# Single edits to an antibody Fv directed at an I78 family peptidase inhibitor

The target is an I78 family peptidase inhibitor from Pseudomonadaceae, and the binder is an antibody Fv of two chains, VH and VL.

Target sequence: MSKPRCVVLLFVALFLAGCQWDPAATEAAGNMCDSQHVQHLLGRIATPQLLEQARELAGAQSARLLRPDQVVTLEHDSRRLNVHTDKDLKIQRLTCG

Starting design: VH: QVQLQESGPGLVKPSETLSLTCTVSGFSSSTLFIHWVRQAPGKGLEWLGVIDSNGLAYYNTPFTSRLTISVDTSKNQFSLKLSSVTAADTAVYYCARMFNSALDHWGQGTLVTVSS VL: EIVLTQSPDFQSVTPKEKVTITCRASQSVDILLHWYQQKPDQSPKLLIKHASTLQSGIPSRFSGSGSGTDFTLTINSLEAEDAATYYCQQTYDNPTTFGQGTKLEIK

The two are predicted to dock like this:
């Protein structure tokens, strides 16, 4: 389960800027989010209890609720479960990030 | 390490609003889930509702018209307001933290008596 | 809403005996069933979560079993300090609910 380093620097110190990959982030495995375990929650109404259950089932450190009118940033957290709902809190998509 | 403490008036007159605060300390997680549970003297536990630290709440059906649960995240304080109280609302009121779906830390409880 | 029915409501027991308390759900709650102990004038304390997982700091004489609709809390060798009221709680569906309680007294 390791991620390869991008190695482009072999002979010329050239590389090197070609790889933006952080090996320490690759090795921060524990408490990783796996949204496959929570897909059965699609269509349910989100509540605080359901968010906590989803977090636990996905193995995540945290969960957040995202409504359709929220601006989604480029921020990523591999230990976080995102619970996407419609305006009535009905779960539409469950992803890690 | 997580500690919860309920506070508020111990005596409330009928038809008025019961107001309680739960102060939470000693936690490090990013999202906090707080339940309110009450217990009438000599009776069992009655669930009132839950709120998370982002303000998402769910209320038990009999209380949806009278109960408001809220949070002030700057103070880690969770509030309960129950309007139009009667003697049937006399109880010990608890706040409790939910983690892994169970209530693993409880406050000491505060008795509220509704009396004319 | 899911009703939890505990049995017995009350039991007077002798120290060192095995005690069994049951909780029956009106519909399946999977393993999302938890047990609490409440001593007189104290807050409830979590004993067992997810039907069978012992909470940290709880003596190993306590155990839980079951899934679906039928659950059991067992105290294998009763101690005097175990005199209390015991509640089950389901968190499978909203509203979350508690059983009516089982009071244990020491003979």
């Amino acid at each position: 389960m390791s991620k390869p380093r991008c190695v482009v620097l072999l002979f010329v110190a050239l590389f090197l800027a070609g790889c933006q990959w952080d090996p320490a982030a690759t090795e921060a495995a524990g408490n990783m989010c796996d949204s496959q375990h929570v897909q059965h929650l699609l269509g349910r109404i989100a509540t605080p209890q359901l968010l906590e259950q989803a977090r636990e089932l996905a193995g995540a450190q945290s969960a957040r609720l995202l409504r359709p009118d929220q601006v989604v940033t480029l921020e990523h957290d591999s230990r976080r479960l995102n619970v996407h709902t419609d305006k009535d809190l009905k779960i539409q998509r469950l992803t890690c990030g | 390490q997580v500690q919860l403490q309920e506070s508020g008036p111990g005596l409330v007159k009928p038809s008025e609003t019961l107001s309680l605060t739960c102060t939470v300390s000693g936690f490090s997680s990013s999202t906090l889930f707080i339940h309110w549970v009450r217990q009438a003297p000599g009776k069992g536990l009655e669930w009132l509702g839950v709120i998370d630290s982002n303000g998402l709440a769910y209320y038990n059906t009999p209380f949806t018209s009278r109960l408001t649960i809220s949070v002030d995240t700057s103070k880690n304080q969770f509030s309960l307001k129950l309007s139009s109280v009667t003697a049937a609302d006399t109880a010990v009121y608890y706040c409790a933290r939910m983690f892994n779906s169970a209530l693993d830390h409880w406050g000491q409880g505060t008795l509220v008596t509704v009396s004319s | 809403e899911i009703v939890l029915t505990q049995s017995p409501d009350f039991q007077s027991v002798t120290p060192k005996e095995k005690v069994t308390i049951t909780c029956r759900a009106s519909q399946s709650v999977d393993i999302l069933l938890h047990w609490y102990q409440q001593k007189p004038d104290q807050s409830p304390k979590l004993l067992i979560k997810h039907a069978s997982t012992l909470q940290s700091g709880i003596p190993s004489r306590f155990s839980g079993s079951g899934s679906g609709t039928d659950f059991t809390l067992t105290i294998n060798s009763l101690e005097a300090e175990d005199a209390a009221t015991y509640y089950c709680q389901q968190t499978y569906d909203n509203p979350t609910t508690f059983g009516q309680g089982t009071k244990l007294e020491i003979k």

The site centres on a target helix bearing Pro48, Gln49, Leu51, Glu52, Gln53, Arg55 and Glu56, with Thr47 in the preceding loop and strand residues nearby. Binder residues are labelled VH or VL, unlabelled residues belong to the target, and numbering is sequential along each chain.

All structures and effects described here are predicted, and none rests on a binding measurement. Each round compares one edit with the baseline, the best design up to that point.

## Round 1: VL Asn94 to Arg

Changing VL Asn94 to Arg, in CDR-L3, is predicted to impair binding severely. The asparagine hydrogen-bonds to Thr47 and Gln49, whereas the arginine variant cannot be placed reliably on the target. A long, positively charged side chain may be hard to accommodate at the start of the helix. The baseline stands.

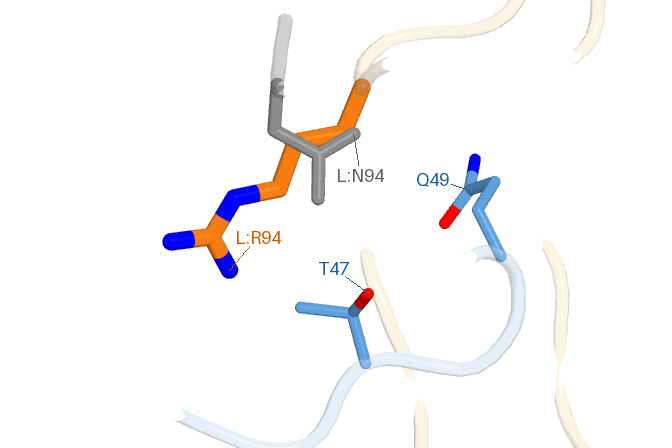
VL Asn94 to Arg, with the old side chain in gray, the new one in orange, and target residues Thr47 and Gln49 in blue. Only one of the repeated predictions is pictured each time, with dashes for its possible hydrogen bonds; the text goes by what most predictions agree on, which may be fewer bonds.

## Round 2: VL Asn94 to Leu

VL Asn94 to Leu ranks about level with the baseline and is not kept. Leucine trades the hydrogen bonds for packing against the same two residues. Elsewhere, VH Asp52 gains contact with Pro48, VH Asn54 with Leu65 and VH Leu56 with Ala46, while VH Tyr58 leaves Thr47. The added packing plausibly offsets the lost polar interactions.

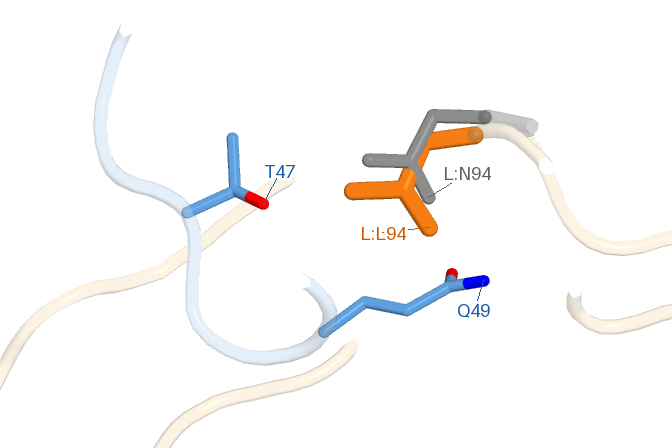
VL Asn94 to Leu beside Thr47 and Gln49, with the old binder superposed on the new pose.

## Round 3: VH Leu56 to Val

In CDR-H2, VH Leu56 to Val is computed to be strongly unfavorable. Leucine rests against Thr47 and Pro48, but no dependable complex emerges with valine. Being shorter and branched nearer the backbone, valine probably cannot cover this surface in the same way. Leucine stays.

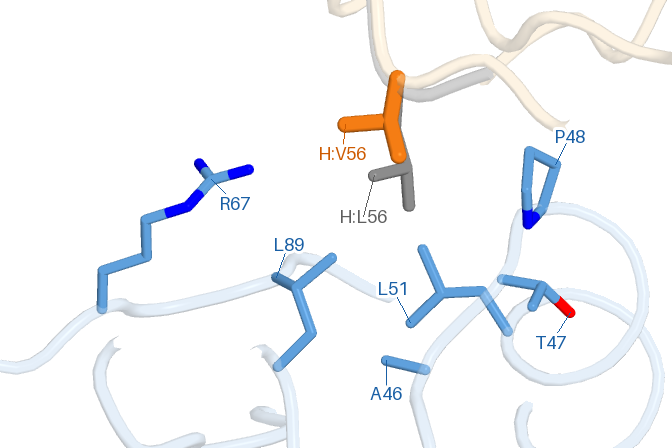
VH Leu56 to Val near Thr47, Pro48, Leu51 and Leu89, with the variant superposed on the earlier pose.

## Round 4: VH Asn100 to Arg

The CDR-H3 edit VH Asn100 to Arg ranks far worse and is dropped. Asparagine hydrogen-bonds to Arg55 and lies against Glu56, while its backbone bonds to Glu52. The variant has no trustworthy binding geometry. Although the two glutamates might seem to invite a positive charge, arginine's length and repulsion from Arg55 may outweigh that attraction.

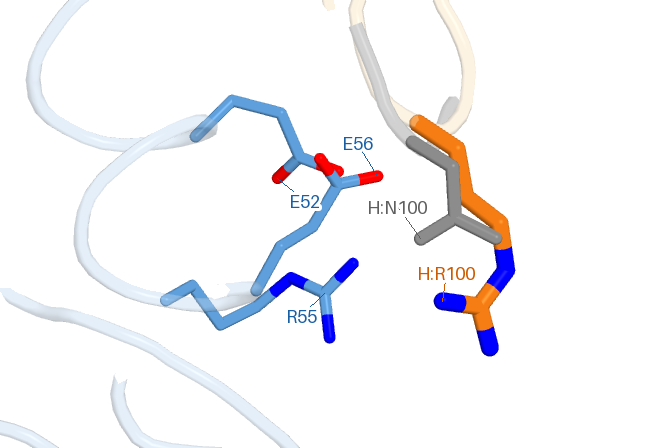
VH Asn100 to Arg among Glu52, Arg55 and Glu56.

## Round 5: VL Thr96 to Leu

Predicted binding is essentially unchanged by VL Thr96 to Leu, in CDR-L3. Threonine only grazes Gln49, and leucine packs against it. The backbones of VL Thr91 and VL Tyr92 gain hydrogen bonds to Gln49, while that of VL Thr91 loses its bond to Gln53. The rearrangement brings no evident advantage, and threonine is retained.

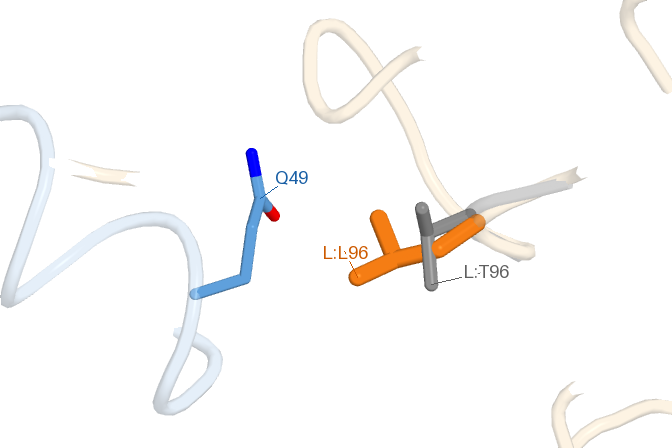
VL Thr96 to Leu next to Gln49.

## Round 6: VH Phe33 to Tyr

Changing VH Phe33 to Tyr, in CDR-H1, is predicted to improve binding and sets a new baseline. Phenylalanine covers Pro48, Leu51 and Glu52. Tyrosine keeps the contacts with Pro48 and Glu52, and a salt bridge appears between VL Asp93 and Arg44. The hydroxyl may suit this partly polar surface while the ring preserves packing on the proline, though it forms no identified hydrogen bond.

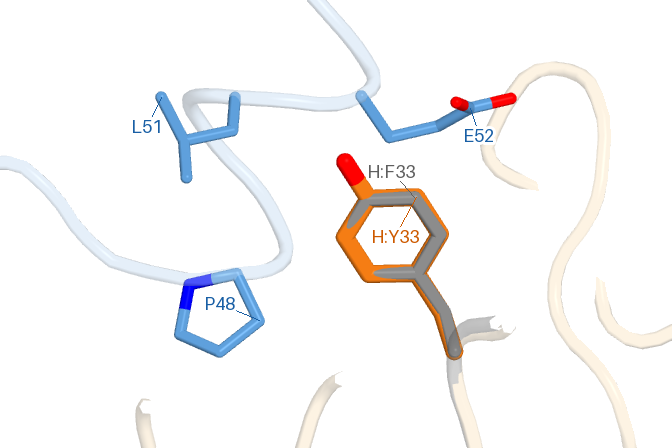
VH Phe33 to Tyr with Pro48, Leu51 and Glu52.

## Round 7: VH Thr31 to Asn

Also in CDR-H1, VH Thr31 to Asn is computed to be favorable and is carried forward. Threonine scarcely reaches Ala63, whereas asparagine packs against Ser62 and hydrogen-bonds to the Ala63 backbone. An amide extends farther than threonine's hydroxyl, which likely lets the loop fasten onto the strand beside the helix.

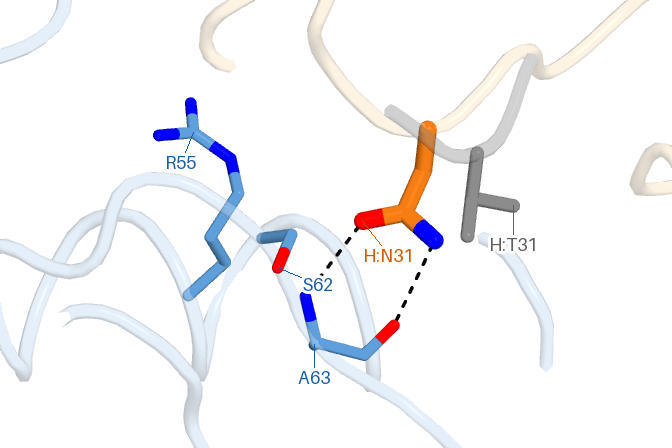
VH Thr31 to Asn near Arg55, Ser62 and Ala63, with the old binder superposed on the new pose.

## Round 8: VH Ala57 to Pro

VH Ala57 to Pro, in CDR-H2, is computed to be roughly neutral. Both residues make only marginal contact with Pro48, suggesting that this side chain contributes little. VL Asn94 regains a hydrogen bond to Gln49 that the current baseline lacks, without apparent benefit. The edit is not adopted.

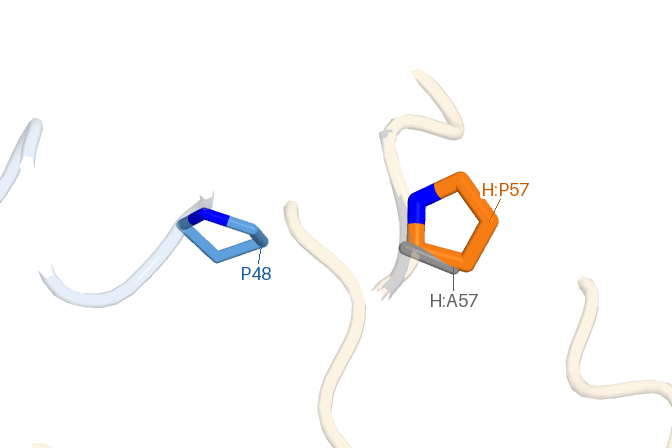
VH Ala57 to Pro beside Pro48.

## Round 9: VH Phe99 to Glu

With VH Phe99 to Glu, in CDR-H3, the design ranks worse, so phenylalanine remains. The ring brushes Glu52 and Arg55, while glutamate brushes only Glu52, and neighbouring VH Asn100 loses its packing against Glu56. The ring may help shape the loop, or an added negative charge may be unwelcome near the target's glutamates.

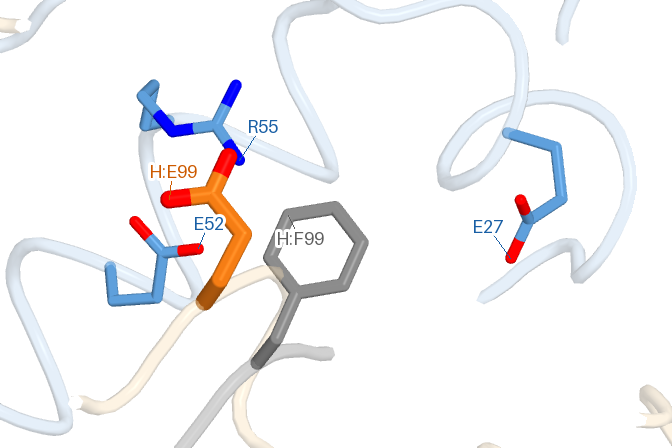
VH Phe99 to Glu with Glu27, Glu52 and Arg55.

## Round 10: VH Met98 to Phe

In the same loop, VH Met98 to Phe is predicted to impair binding greatly and is discarded. Methionine lies against Gln49 and Glu52, and phenylalanine adds Gln53. VL Thr91 gains hydrogen bonds to both glutamines and VL Asn94 to Gln49, but VH His35 and VL Thr96 lose their packing on Gln49. These changes do not readily explain so large a penalty. One possibility is that a rigid ring fits poorly where flexible methionine can adapt.

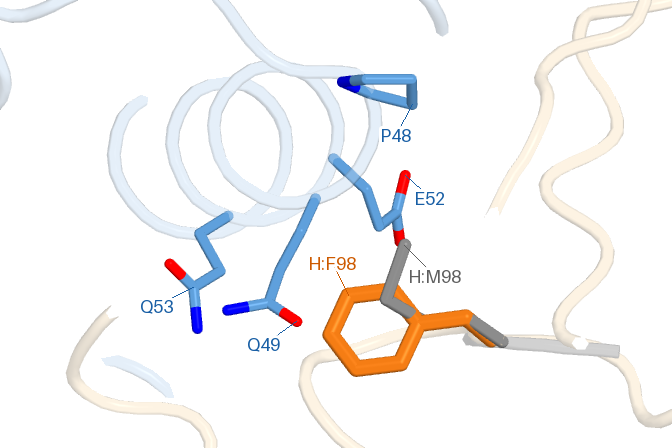
VH Met98 to Phe among Pro48, Gln49, Glu52 and Gln53.

## Round 11: VL His50 to Tyr

The CDR-L2 edit VL His50 to Tyr ranks far below the baseline. Tyrosine preserves histidine's hydrogen bond to Glu56 and adds packing, but the baseline's bond from VH Ser101 to Glu56 disappears. The larger ring may disturb an arrangement in which both chains hold the same carboxylate. Histidine is kept.

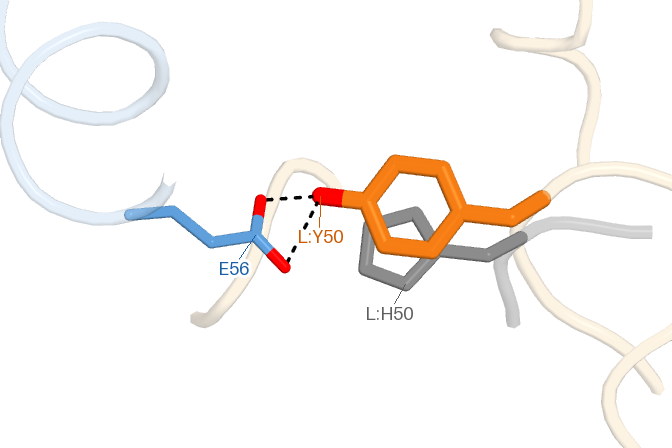
VL His50 to Tyr next to Glu56.

## Round 12: VL Thr96 to Tyr

VL Thr96 to Tyr is computed to be unfavorable and is set aside. In the current baseline threonine packs against Gln49, as does its replacement. VH Val50 and VL Asn94 gain contacts with Gln49, but VH His35 loses its own, and VL Asn94 no longer bonds to Thr47. Since leucine is tolerated in round 5, the aromatic ring may exceed the available room.

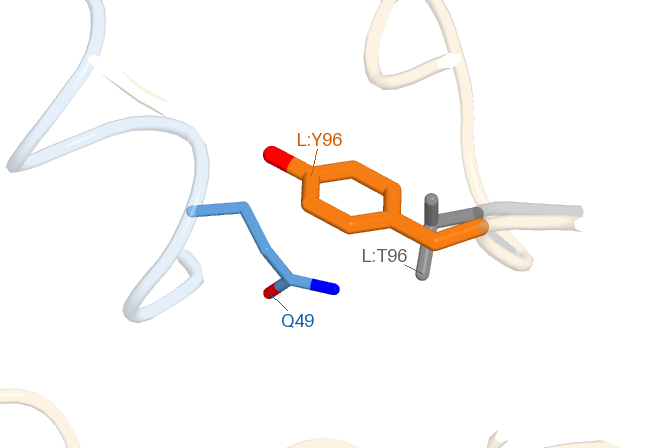
VL Thr96 to Tyr beside Gln49.

## Round 13: VL Asn94 to Asp

With VL Asn94 to Asp, the design ranks better and becomes the baseline. Asparagine at this stage bonds only to Thr47, whereas aspartate hydrogen-bonds to and packs against both Thr47 and Gln49. The backbones of VL Thr91 and VL Asp93 also gain bonds to Gln49, which loses its packing with VH His35 and VL Thr96. A compact carboxylate seems well suited to accepting hydrogen bonds here, consistent with the neutral result for leucine, which only packs, and the poor one for the longer, oppositely charged arginine.

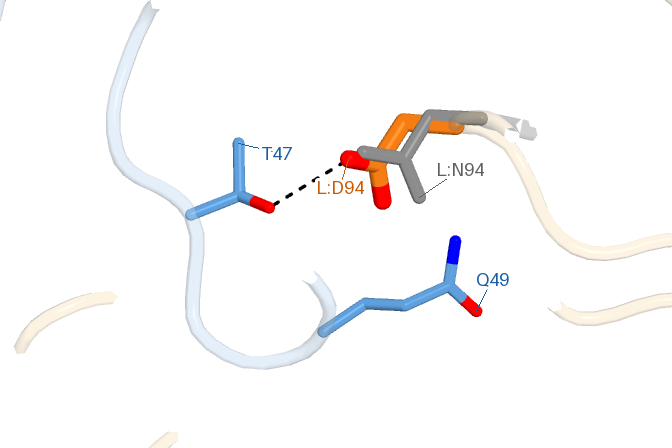
VL Asn94 to Asp with Thr47 and Gln49.

## Round 14: VH Val50 to Tyr

Changing VH Val50 to Tyr, in CDR-H2, is computed to be highly unfavorable. Valine sits against Pro48, and the tyrosine variant yields no reliable placement on the target. A large ring probably crowds the space that the proline occupies. The baseline keeps valine.

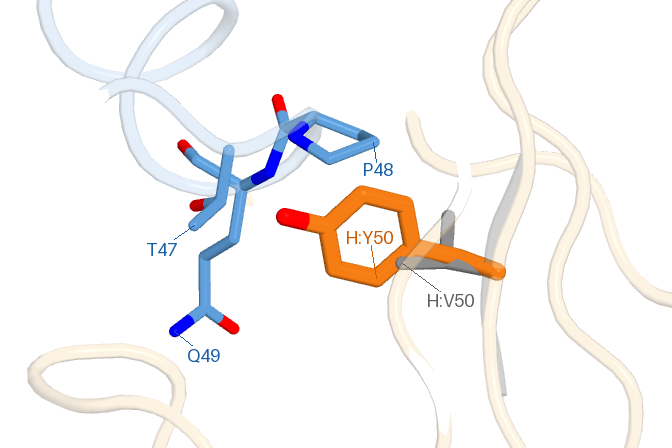
VH Val50 to Tyr near Thr47, Pro48 and Gln49, with the variant superposed on the earlier pose.

## Round 15: VH Leu56 to Ile

VH Leu56 to Ile is predicted to impair binding and is not retained. Leucine now spans Thr47, Pro48, Leu65 and Leu89. Isoleucine holds only Pro48 and Leu65, and VH Asn31 loses contact with Ser62. Together with the valine result, this suggests that the patch needs leucine's reach and is less suited to branching near the backbone.

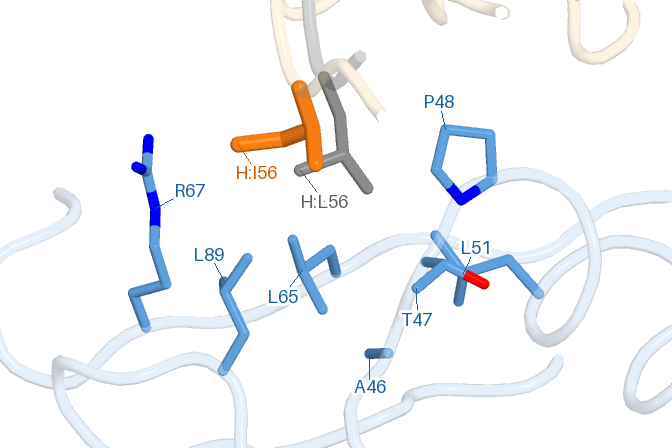
VH Leu56 to Ile amid Thr47, Pro48, Leu51, Leu65 and Leu89.

## The final design and the target's preferences

The best design combines VH Phe33 to Tyr, VH Thr31 to Asn and VL Asn94 to Asp. It ranks far better than the starting design, and its interface is predicted with confidence.

Final design: VH: QVQLQESGPGLVKPSETLSLTCTVSGFSSSNLYIHWVRQAPGKGLEWLGVIDSNGLAYYNTPFTSRLTISVDTSKNQFSLKLSSVTAADTAVYYCARMFNSALDHWGQGTLVTVSS VL: EIVLTQSPDFQSVTPKEKVTITCRASQSVDILLHWYQQKPDQSPKLLIKHASTLQSGIPSRFSGSGSGTDFTLTINSLEAEDAATYYCQQTYDDPTTFGQGTKLEIK

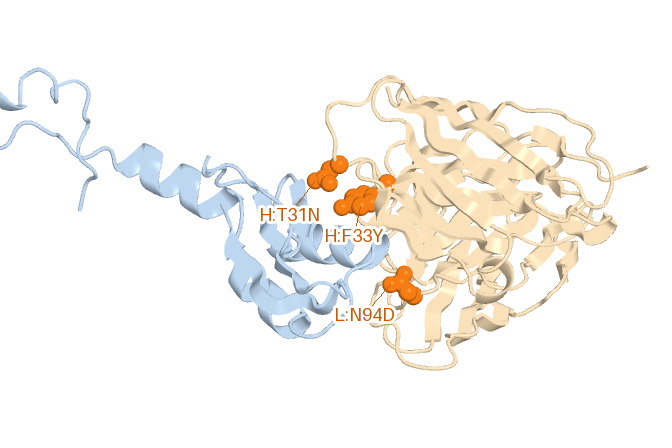
The whole final complex, with the target in pale blue, the binder in pale orange and the side chains that differ from the start as orange spheres.

Around Pro48, the predictions favor closely fitted, largely nonpolar packing: a tyrosine ring at VH position 33, a small valine at VH position 50 and a leucine at VH position 56 that extends to Leu65 and Leu89. VH Tyr58 covers Thr47, and flexible VH Met98 lies against Glu52.

Around this packing they favor compact polar side chains. VL Asp94 engages Thr47 and Gln49, supported by CDR-L3 backbone bonds to Gln49 and Gln53, and VH Asn31 reaches the Ala63 backbone. VH Asn100 bonds to Glu52 and Arg55, while VH Ser101 and VL His50 share Glu56.

The predictions disfavor arginine at VL position 94 or VH position 100, glutamate at VH position 99, and valine or isoleucine at VH position 56. They also argue against introducing large aromatic rings at VH positions 50 and 98 or VL positions 50 and 96, even where a ring adds contacts. This target appears to reward matched shape and well-placed hydrogen bonds more than added bulk.